# Refining a minibinder against a DUF2267 domain-containing protein

A tryptophan on one of its helices distinguishes the binding site of this DUF2267 domain-containing protein. Around it lie charged helical residues and a pair of leucines flanked by loops.

Target sequence: MRWDAFLEQVQERGQYATPQEAERSARTVLALLGAHLVGEVRAELAARLPETFAVILLNPLQATEPLSPERFVRATAAWIEGATERTAAWDVSAVLSVAADAAGEDLTHRILLQLPPGYDLLFGHPET

Starting design, a 64-residue minibinder: MSAEEILAKAEELERGVDKILAKRKNKAAELHKRQLQMIRAEPGKHKELAERLLSMIAGFIKSQ

Predicted complex (target, then binder):
């Protein structure tokens, strides 16, 4: 997916006033997601994203224990200046849902298998 | 919140999101509708996360 198309979708989905806000959220959320993914799944997701965000995924934050979806939202709030836990849920949902669109159904399912239970709610990826 | 309260709130918020979608295409509203449907399917599962998403979606509706 091209940089401008990915960022435009993030901006639209998160209703960000500026592309710069959308980019900041995308960088933070994808860096945290990359820290939870390993091997082929991480590489395949990176191949579906613009180069700038692919680099972020392939150079994940320092390894930590897997975060629950609730802790993922809290961690996002801590890394985005001016964010609250409520607004961070917004940022996480916007970015993860666009990443799932880029990944497609099969890869999104494989991503969810590497994550603790409940991330399907953040991705907005229902079974229907 | 109890599972019953979560379900009731999710149903209320889905009506609000549907009103937004009836007026115009809105990708954020489409995402939030999916999240609400998932919460309604299992309202007692991941209660803390569900409550946080309900708060987020209520704020989204108010901002529209």
């Amino acid at each position: 997916m091209r940089w401008d198309a990915f960022l435009e979708q993030v901006q639209e989905r998160g209703q960000y006033a500026t592309p710069q806000e959308a980019e900041r959220s995308a960088r933070t959320v994808l860096a945290l997601l990359g820290a939870h993914l390993v091997g082929e799944v991480r590489a395949e997701l990176a191949a579906r994203l613009p180069e700038t965000f692919a680099v972020i995924l392939l150079n994940p934050l320092q390894a930590t224990e897997p975060l629950s979806p609730e802790r993922f939202v809290r961690a996002t709030a801590a890394w985005i200046e001016g964010a609250t836990e409520r607004t961070a849920a917004w940022d996480v949902s916007a970015v993860l849902s666009v990443a799932a669109d880029a990944a497609g159904e099969d890869l999104t399912h494989r991503i969810l298998l590497q994550l603790p239970p409940g991330y399907d709610l953040l991705f907005g990826h229902p079974e229907t | 919140m109890s599972a019953e309260e979560i379900l009731a709130k999710a149903e209320e918020l889905e009506r609000g999101v549907d009103k937004i979608l009836a007026k115009r295409k809105n990708k954020a509203a489409e995402l939030h509708k999916r999240q609400l449907q998932m919460i309604r399917a299992e309202p007692g599962k991941h209660k803390e996360l569900a409550e946080r998403l309900l708060s987020m979606i209520a704020g989204f509706i108010k901002s529209q």

All structures and binding outcomes here were computed, and none was measured.

The binder initially engaged the target mainly through its second and third helices. Binder Met56 and Phe60 lay against target Trp90, while binder Met38, Leu49 and Leu53 gathered around target Leu121. Each round made substitutions in the best design so far, called the reference, and was judged against it.

## Round 1: M38Y and E48W

This pair was predicted to be strongly deleterious. In the binder's second helix, Met38 had lain along target Asp120, Leu121, Gly124, His125 and Pro126, whereas tyrosine reached only Asp120 and Leu121. In the third helix, Trp48 touched target Val73 and Glu85 but gave up the salt bridge from Glu48 to target Arg74. A rigid ring may follow the target's loop less well than flexible methionine, though either loss could have mattered.

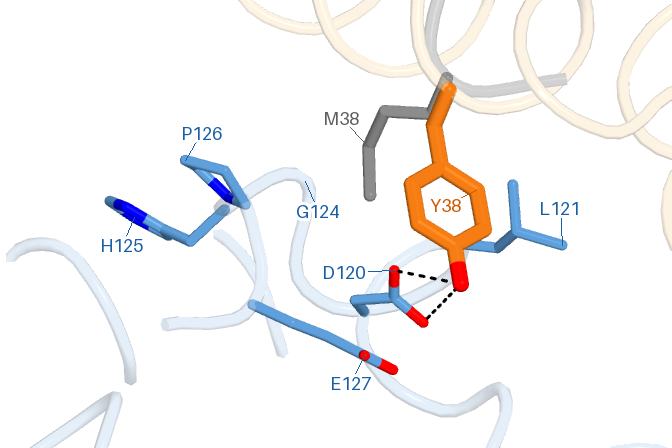
M38Y near target Asp120, Leu121 and Gly124 to Glu127, with the old side chain in gray, the new in orange and target residues in blue. The close-ups each come from a single predicted structure, whose polar contacts are dashed; the text counts only contacts that most of the models share.

## Round 2: A28V and L49Y

The calculation strongly disfavored these substitutions. Binder Ala28 had touched target Gln15, and binder Leu49 had nestled among target Pro69, Glu70, Leu121 and Leu122. The variant could not be placed reliably on the target, so its contacts are unknown. Crowding by the larger side chains is one possibility.

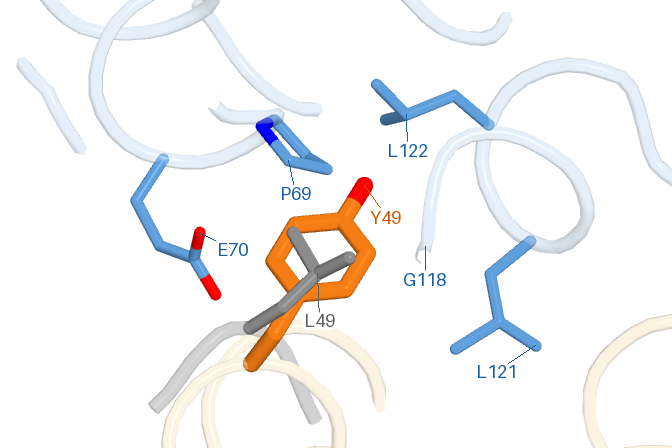
L49Y with target Pro69, Glu70, Gly118, Leu121 and Leu122.

## Round 3: R52I and S55D

This variant was predicted to bind far better and became the reference. Arg52, in the binder's third helix, had formed a salt bridge with target Glu85 but also sat close to the like charge of target Arg74. Isoleucine rested against target Glu70 and Glu85, plausibly removing that repulsion while covering the nonpolar stems of the glutamates.

Asp55 formed a salt bridge with target Arg86, which serine had only grazed. The backbone of binder Leu49 also gained a hydrogen bond to target Glu70. This round alone could not apportion the benefit.

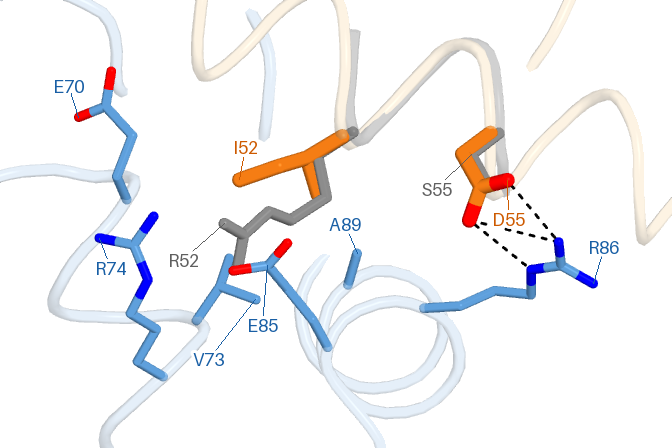
R52I and S55D with target Glu70, Val73, Arg74, Glu85, Arg86 and Ala89.

## Round 4: I52T and M56F

The design was predicted to bind much worse with these changes. Smaller and more polar than isoleucine, Thr52 lost target Glu70 and only skimmed Glu85 and Ala89. Phe56 kept methionine's contact with target Trp90 but exchanged Ala89 for Arg86. Binder Leu49 lost its backbone hydrogen bond, suggesting that the third helix sat less snugly.

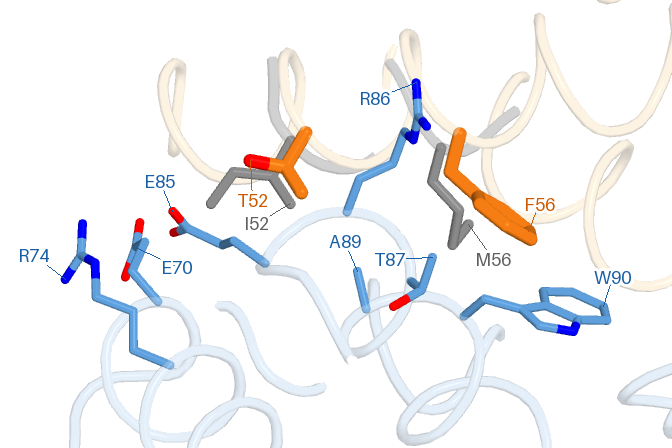
M56F and I52T with target Glu70, Arg74, Glu85, Arg86, Ala89 and Trp90.

## Round 5: H32F and I39F

Together, these second-helix substitutions were predicted to be deleterious. His32 and Ile39 had made only glancing contact with target Trp90 and Leu121, respectively, and each phenylalanine met its partner more fully. However, binder Leu49 lost target Gly118 and Leu122. Added bulk at one position may have unsettled the existing packing.

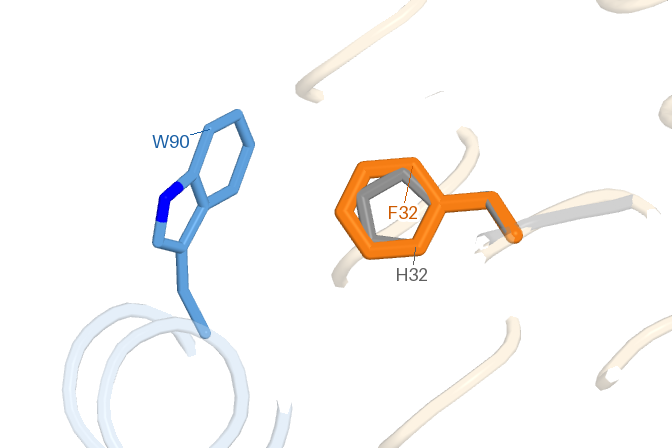
H32F beside target Trp90.

## Round 6: L31F and E48D

The calculation disfavored this pair. Phe31 kept leucine's contacts with target Arg13, Ser93 and Ser97 and extended to Phe123 and Gly124. Asp48, shorter than glutamate, no longer formed the salt bridge with target Arg74, and binder Leu49 lost target Leu122. These losses may have outweighed the ring's wider reach.

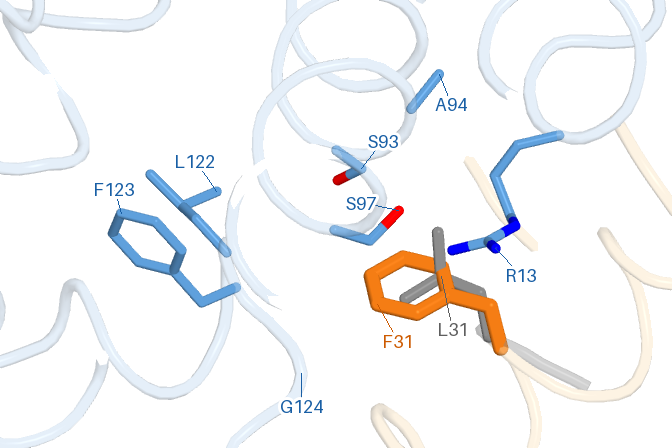
L31F with target Arg13, Ser93, Ser97, Phe123 and Gly124.

## Round 7: I52M and L53Y

This variant was predicted to bind worse. Met52 retained isoleucine's partners and added target Val73. Binder Leu53 had touched target Leu121, while tyrosine also reached Leu122 and hydrogen-bonded to Ser93 and the Ala89 backbone.

Meanwhile, binder Leu49 lost its backbone hydrogen bond, and binder His46 lost target Leu121. The contacts do not clearly explain the result, although burying a hydroxyl costs hydration that new hydrogen bonds may not repay.

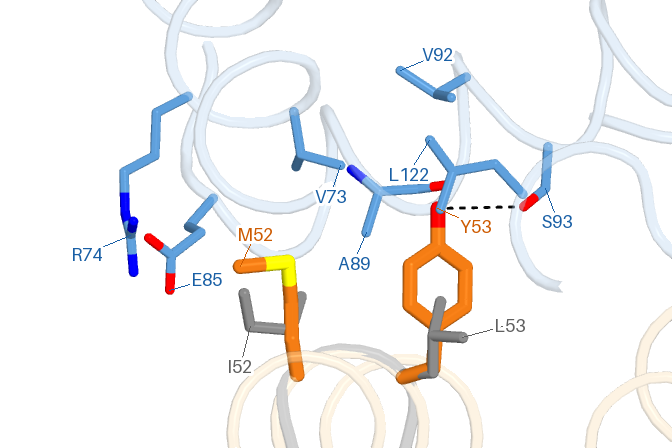
L53Y and I52M with target Val73, Arg74, Glu85, Ala89, Ser93 and Leu122.

## Round 8: A28L and L31Q

These substitutions were predicted to be deleterious. Leu28 touched target Arg13 and Trp90 in place of Gln15. Gln31 lost leucine's contact with target Arg13 but hydrogen-bonded to the backbones of Ser93, Leu122 and Phe123. Binder Lys27 left target Glu12 and approached the like-charged Arg13, although binder Arg34 moved clear of it. Trading nonpolar packing for polar contacts may have been costly.

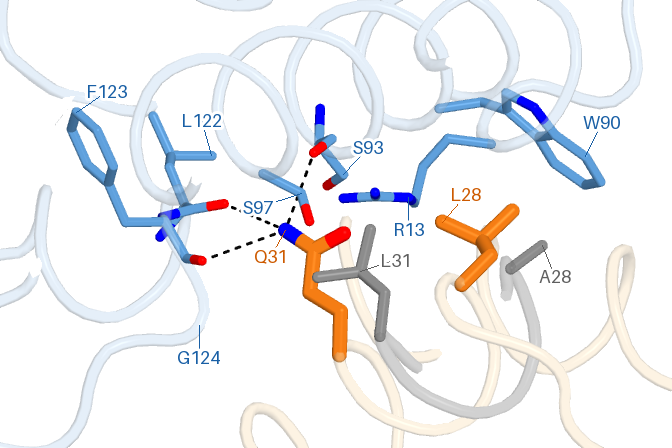
L31Q and A28L with target Arg13, Trp90, Ser93, Ser97, Leu122 and Phe123.

## Round 9: H46Y and M56K

Binding was predicted to be far worse. In the loop before the binder's third helix, Tyr46 gained a hydrogen bond to target Asp120 but lost histidine's contact with Pro117. Lys56 still touched target Trp90 but no longer Ala89. Placing a charge where methionine had covered a nonpolar patch was a plausible cost, though its effect was not isolated.

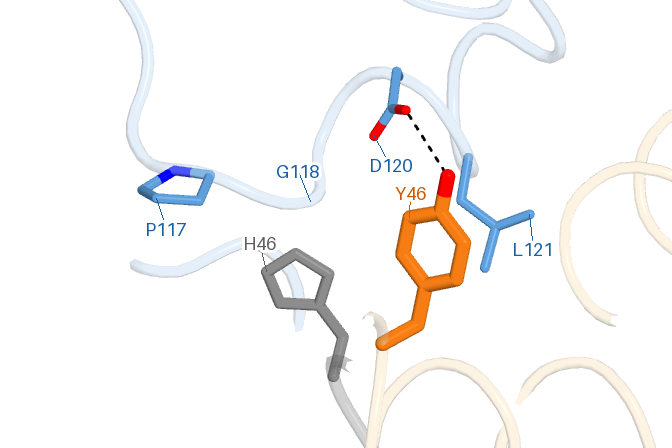
H46Y with target Pro117, Gly118, Asp120 and Leu121.

## Round 10: A22K and D55S

This pair was predicted to be neutral, and the reference was retained. Position 22, in the binder's first helix, made no lasting target contact with either side chain. Restoring Ser55 removed the salt bridge to target Arg86 at little apparent cost, perhaps because water competes well for surface charges. By inference, R52I had supplied most of the gain in round 3.

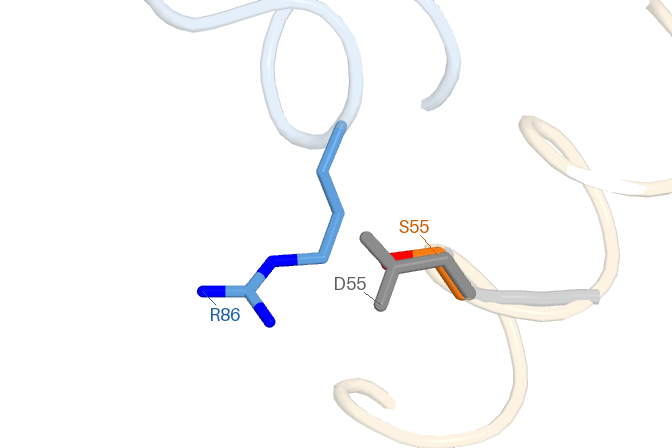
D55S beside target Arg86.

## Round 11: R15K and A50S

The calculation was essentially indifferent to these changes, and neither was kept. Binder position 15 stayed clear of the target as arginine or lysine. In the third helix, Ser50 brushed target Leu121, where alanine had made no consistent contact. Such small changes at or beyond the rim seemed to matter little.

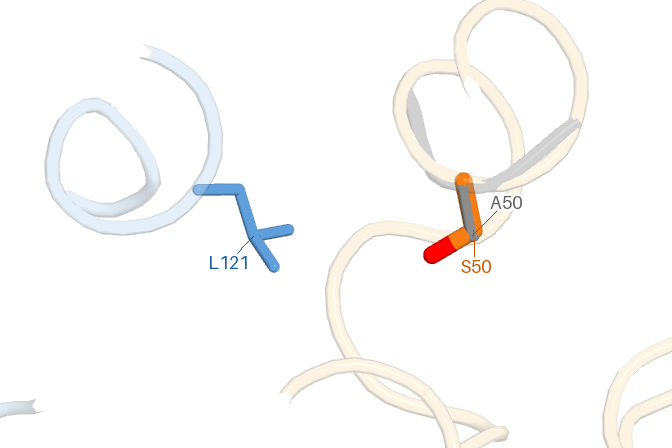
A50S beside target Leu121.

## Round 12: I39T and I52A

These substitutions were strongly disfavored by the calculation. No dependable binding pose emerged, so new contacts could not be assigned. Binder Ile39 had been marginal at target Leu121, whereas Ile52 had covered target Glu70 and Glu85. Shrinking the latter to a methyl group was the likelier cause, consistent with round 4.

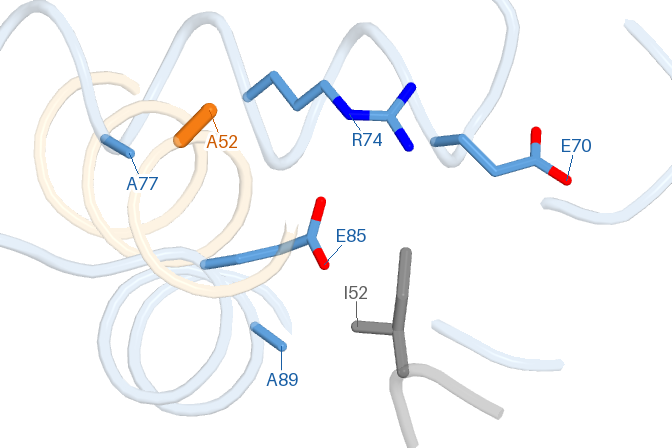
I52A laid onto the earlier design's pose, with target Glu70, Arg74, Ala77, Glu85 and Ala89.

## Round 13: L49F and F60L

This variant was predicted to bind much worse. Phe49 kept most of leucine's partners but lost target Gly118 and the backbone hydrogen bond to Glu70. The neighboring binder Glu48 lost its salt bridge to target Arg74, suggesting that the ring disturbed this end of the helix. Leu60 still met target Trp90, though without an aromatic face.

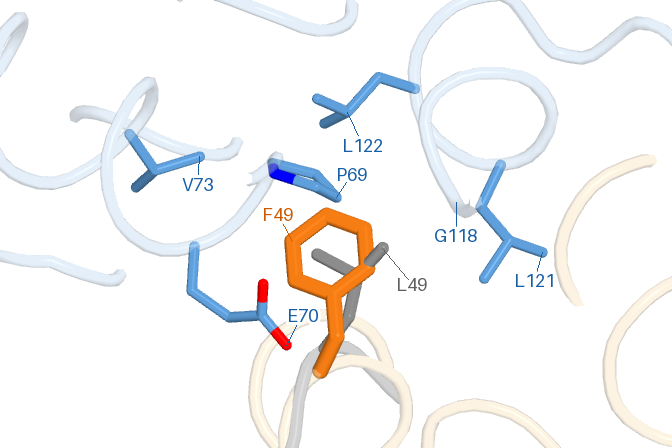
L49F with target Pro69, Glu70, Val73, Gly118, Leu121 and Leu122.

## Round 14: L49W and F60M

The pair was predicted to be highly deleterious. Trp49 reached target Val73 and hydrogen-bonded to the Gly118 backbone, but lost Leu121 and the hydrogen bond to Glu70. Binder His46 lost target Gly118 and Leu121, while Met60 stayed against target Trp90. Every aromatic tried at position 49 had fared poorly, suggesting a leucine-sized pocket, although each came with another substitution.

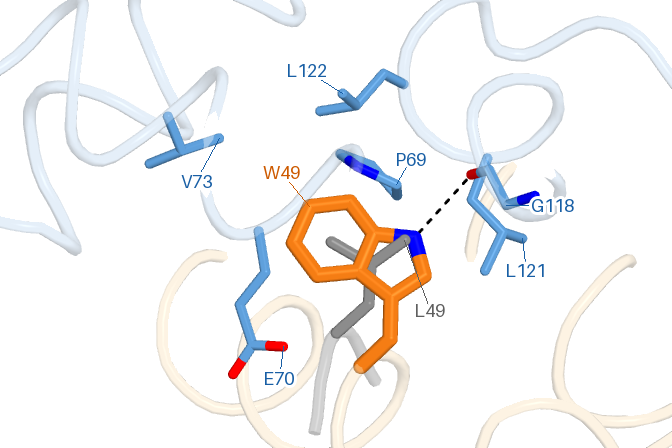
L49W with target Pro69, Glu70, Val73, Gly118, Leu121 and Leu122.

## Round 15: K47I and G59E

These third-helix changes were predicted to be neutral and were not carried forward. Neither Lys47 nor Ile47 engaged the target consistently. Glu59 lay against target Arg86, which glycine had scarcely reached, but formed no salt bridge. As in round 10, contact with this arginine seemed to add little.

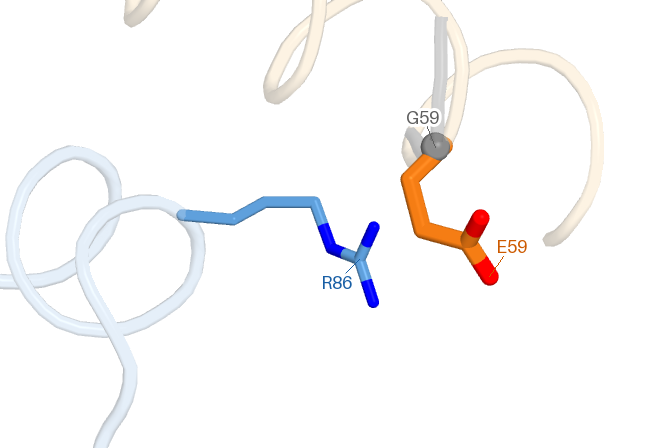
G59E beside target Arg86.

## Round 16: H32F and A50S

The calculation favored this combination, which became the reference. Phe32 settled against target Trp90 where histidine had only grazed it, and Ser50 lightly touched target Leu121. Contact with target Arg13 passed from binder Leu31 to Ala28.

Because A50S had appeared neutral in round 11, the gain probably came from the nonpolar ring meeting the tryptophan. That also suggests I39F was the liability in round 5.

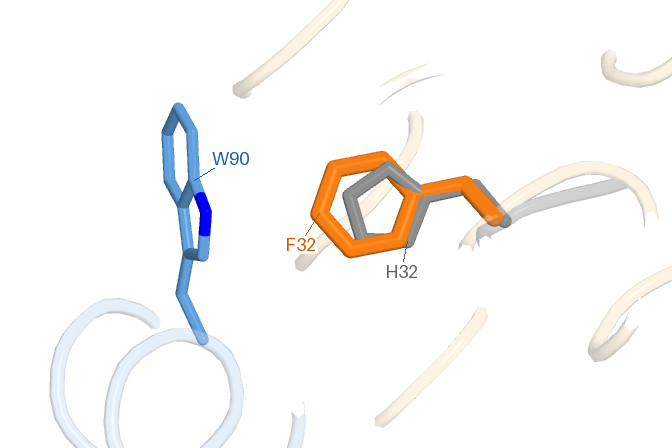
H32F beside target Trp90.

## The resulting design

The best design overall carried H32F, A50S, R52I and S55D. It was predicted to bind far better than the starting design, with a confidently modelled interface.

Final sequence: MSAEEILAKAEELERGVDKILAKRKNKAAELFKRQLQMIRAEPGKHKELSEILLDMIAGFIKSQ

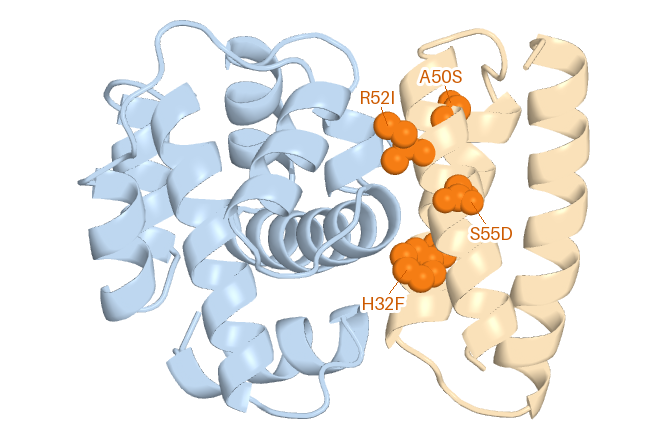
The final complex, with the target in pale blue, the binder in pale orange and side chains that differ from the start as orange spheres.

## What this target wants from a binder

The predictions favored nonpolar cover for target Trp90, supplied by binder Phe32, Met56 and Phe60. Around target Leu121, they favored binder Leu49 and Leu53, flanked by His46 and flexible Met38. Binder position 52 did best with isoleucine, uncharged and large enough to span target Glu70 and Glu85, and position 31 with leucine against target Ser93 and Ser97.

Among polar contacts, the salt bridge from binder Glu48 to target Arg74 appeared worth keeping, whereas the bridge to target Arg86 seemed dispensable. Binder Arg34 and Gln35 hydrogen-bonded to the target but were never varied.

The predictions argued against aromatics at binder position 49, arginine or small residues at 52, lysine or phenylalanine at 56, and phenylalanine at 39. Since substitutions came in pairs, these remain inferences. Extra contacts often accompanied worse predicted binding when established ones nearby were lost.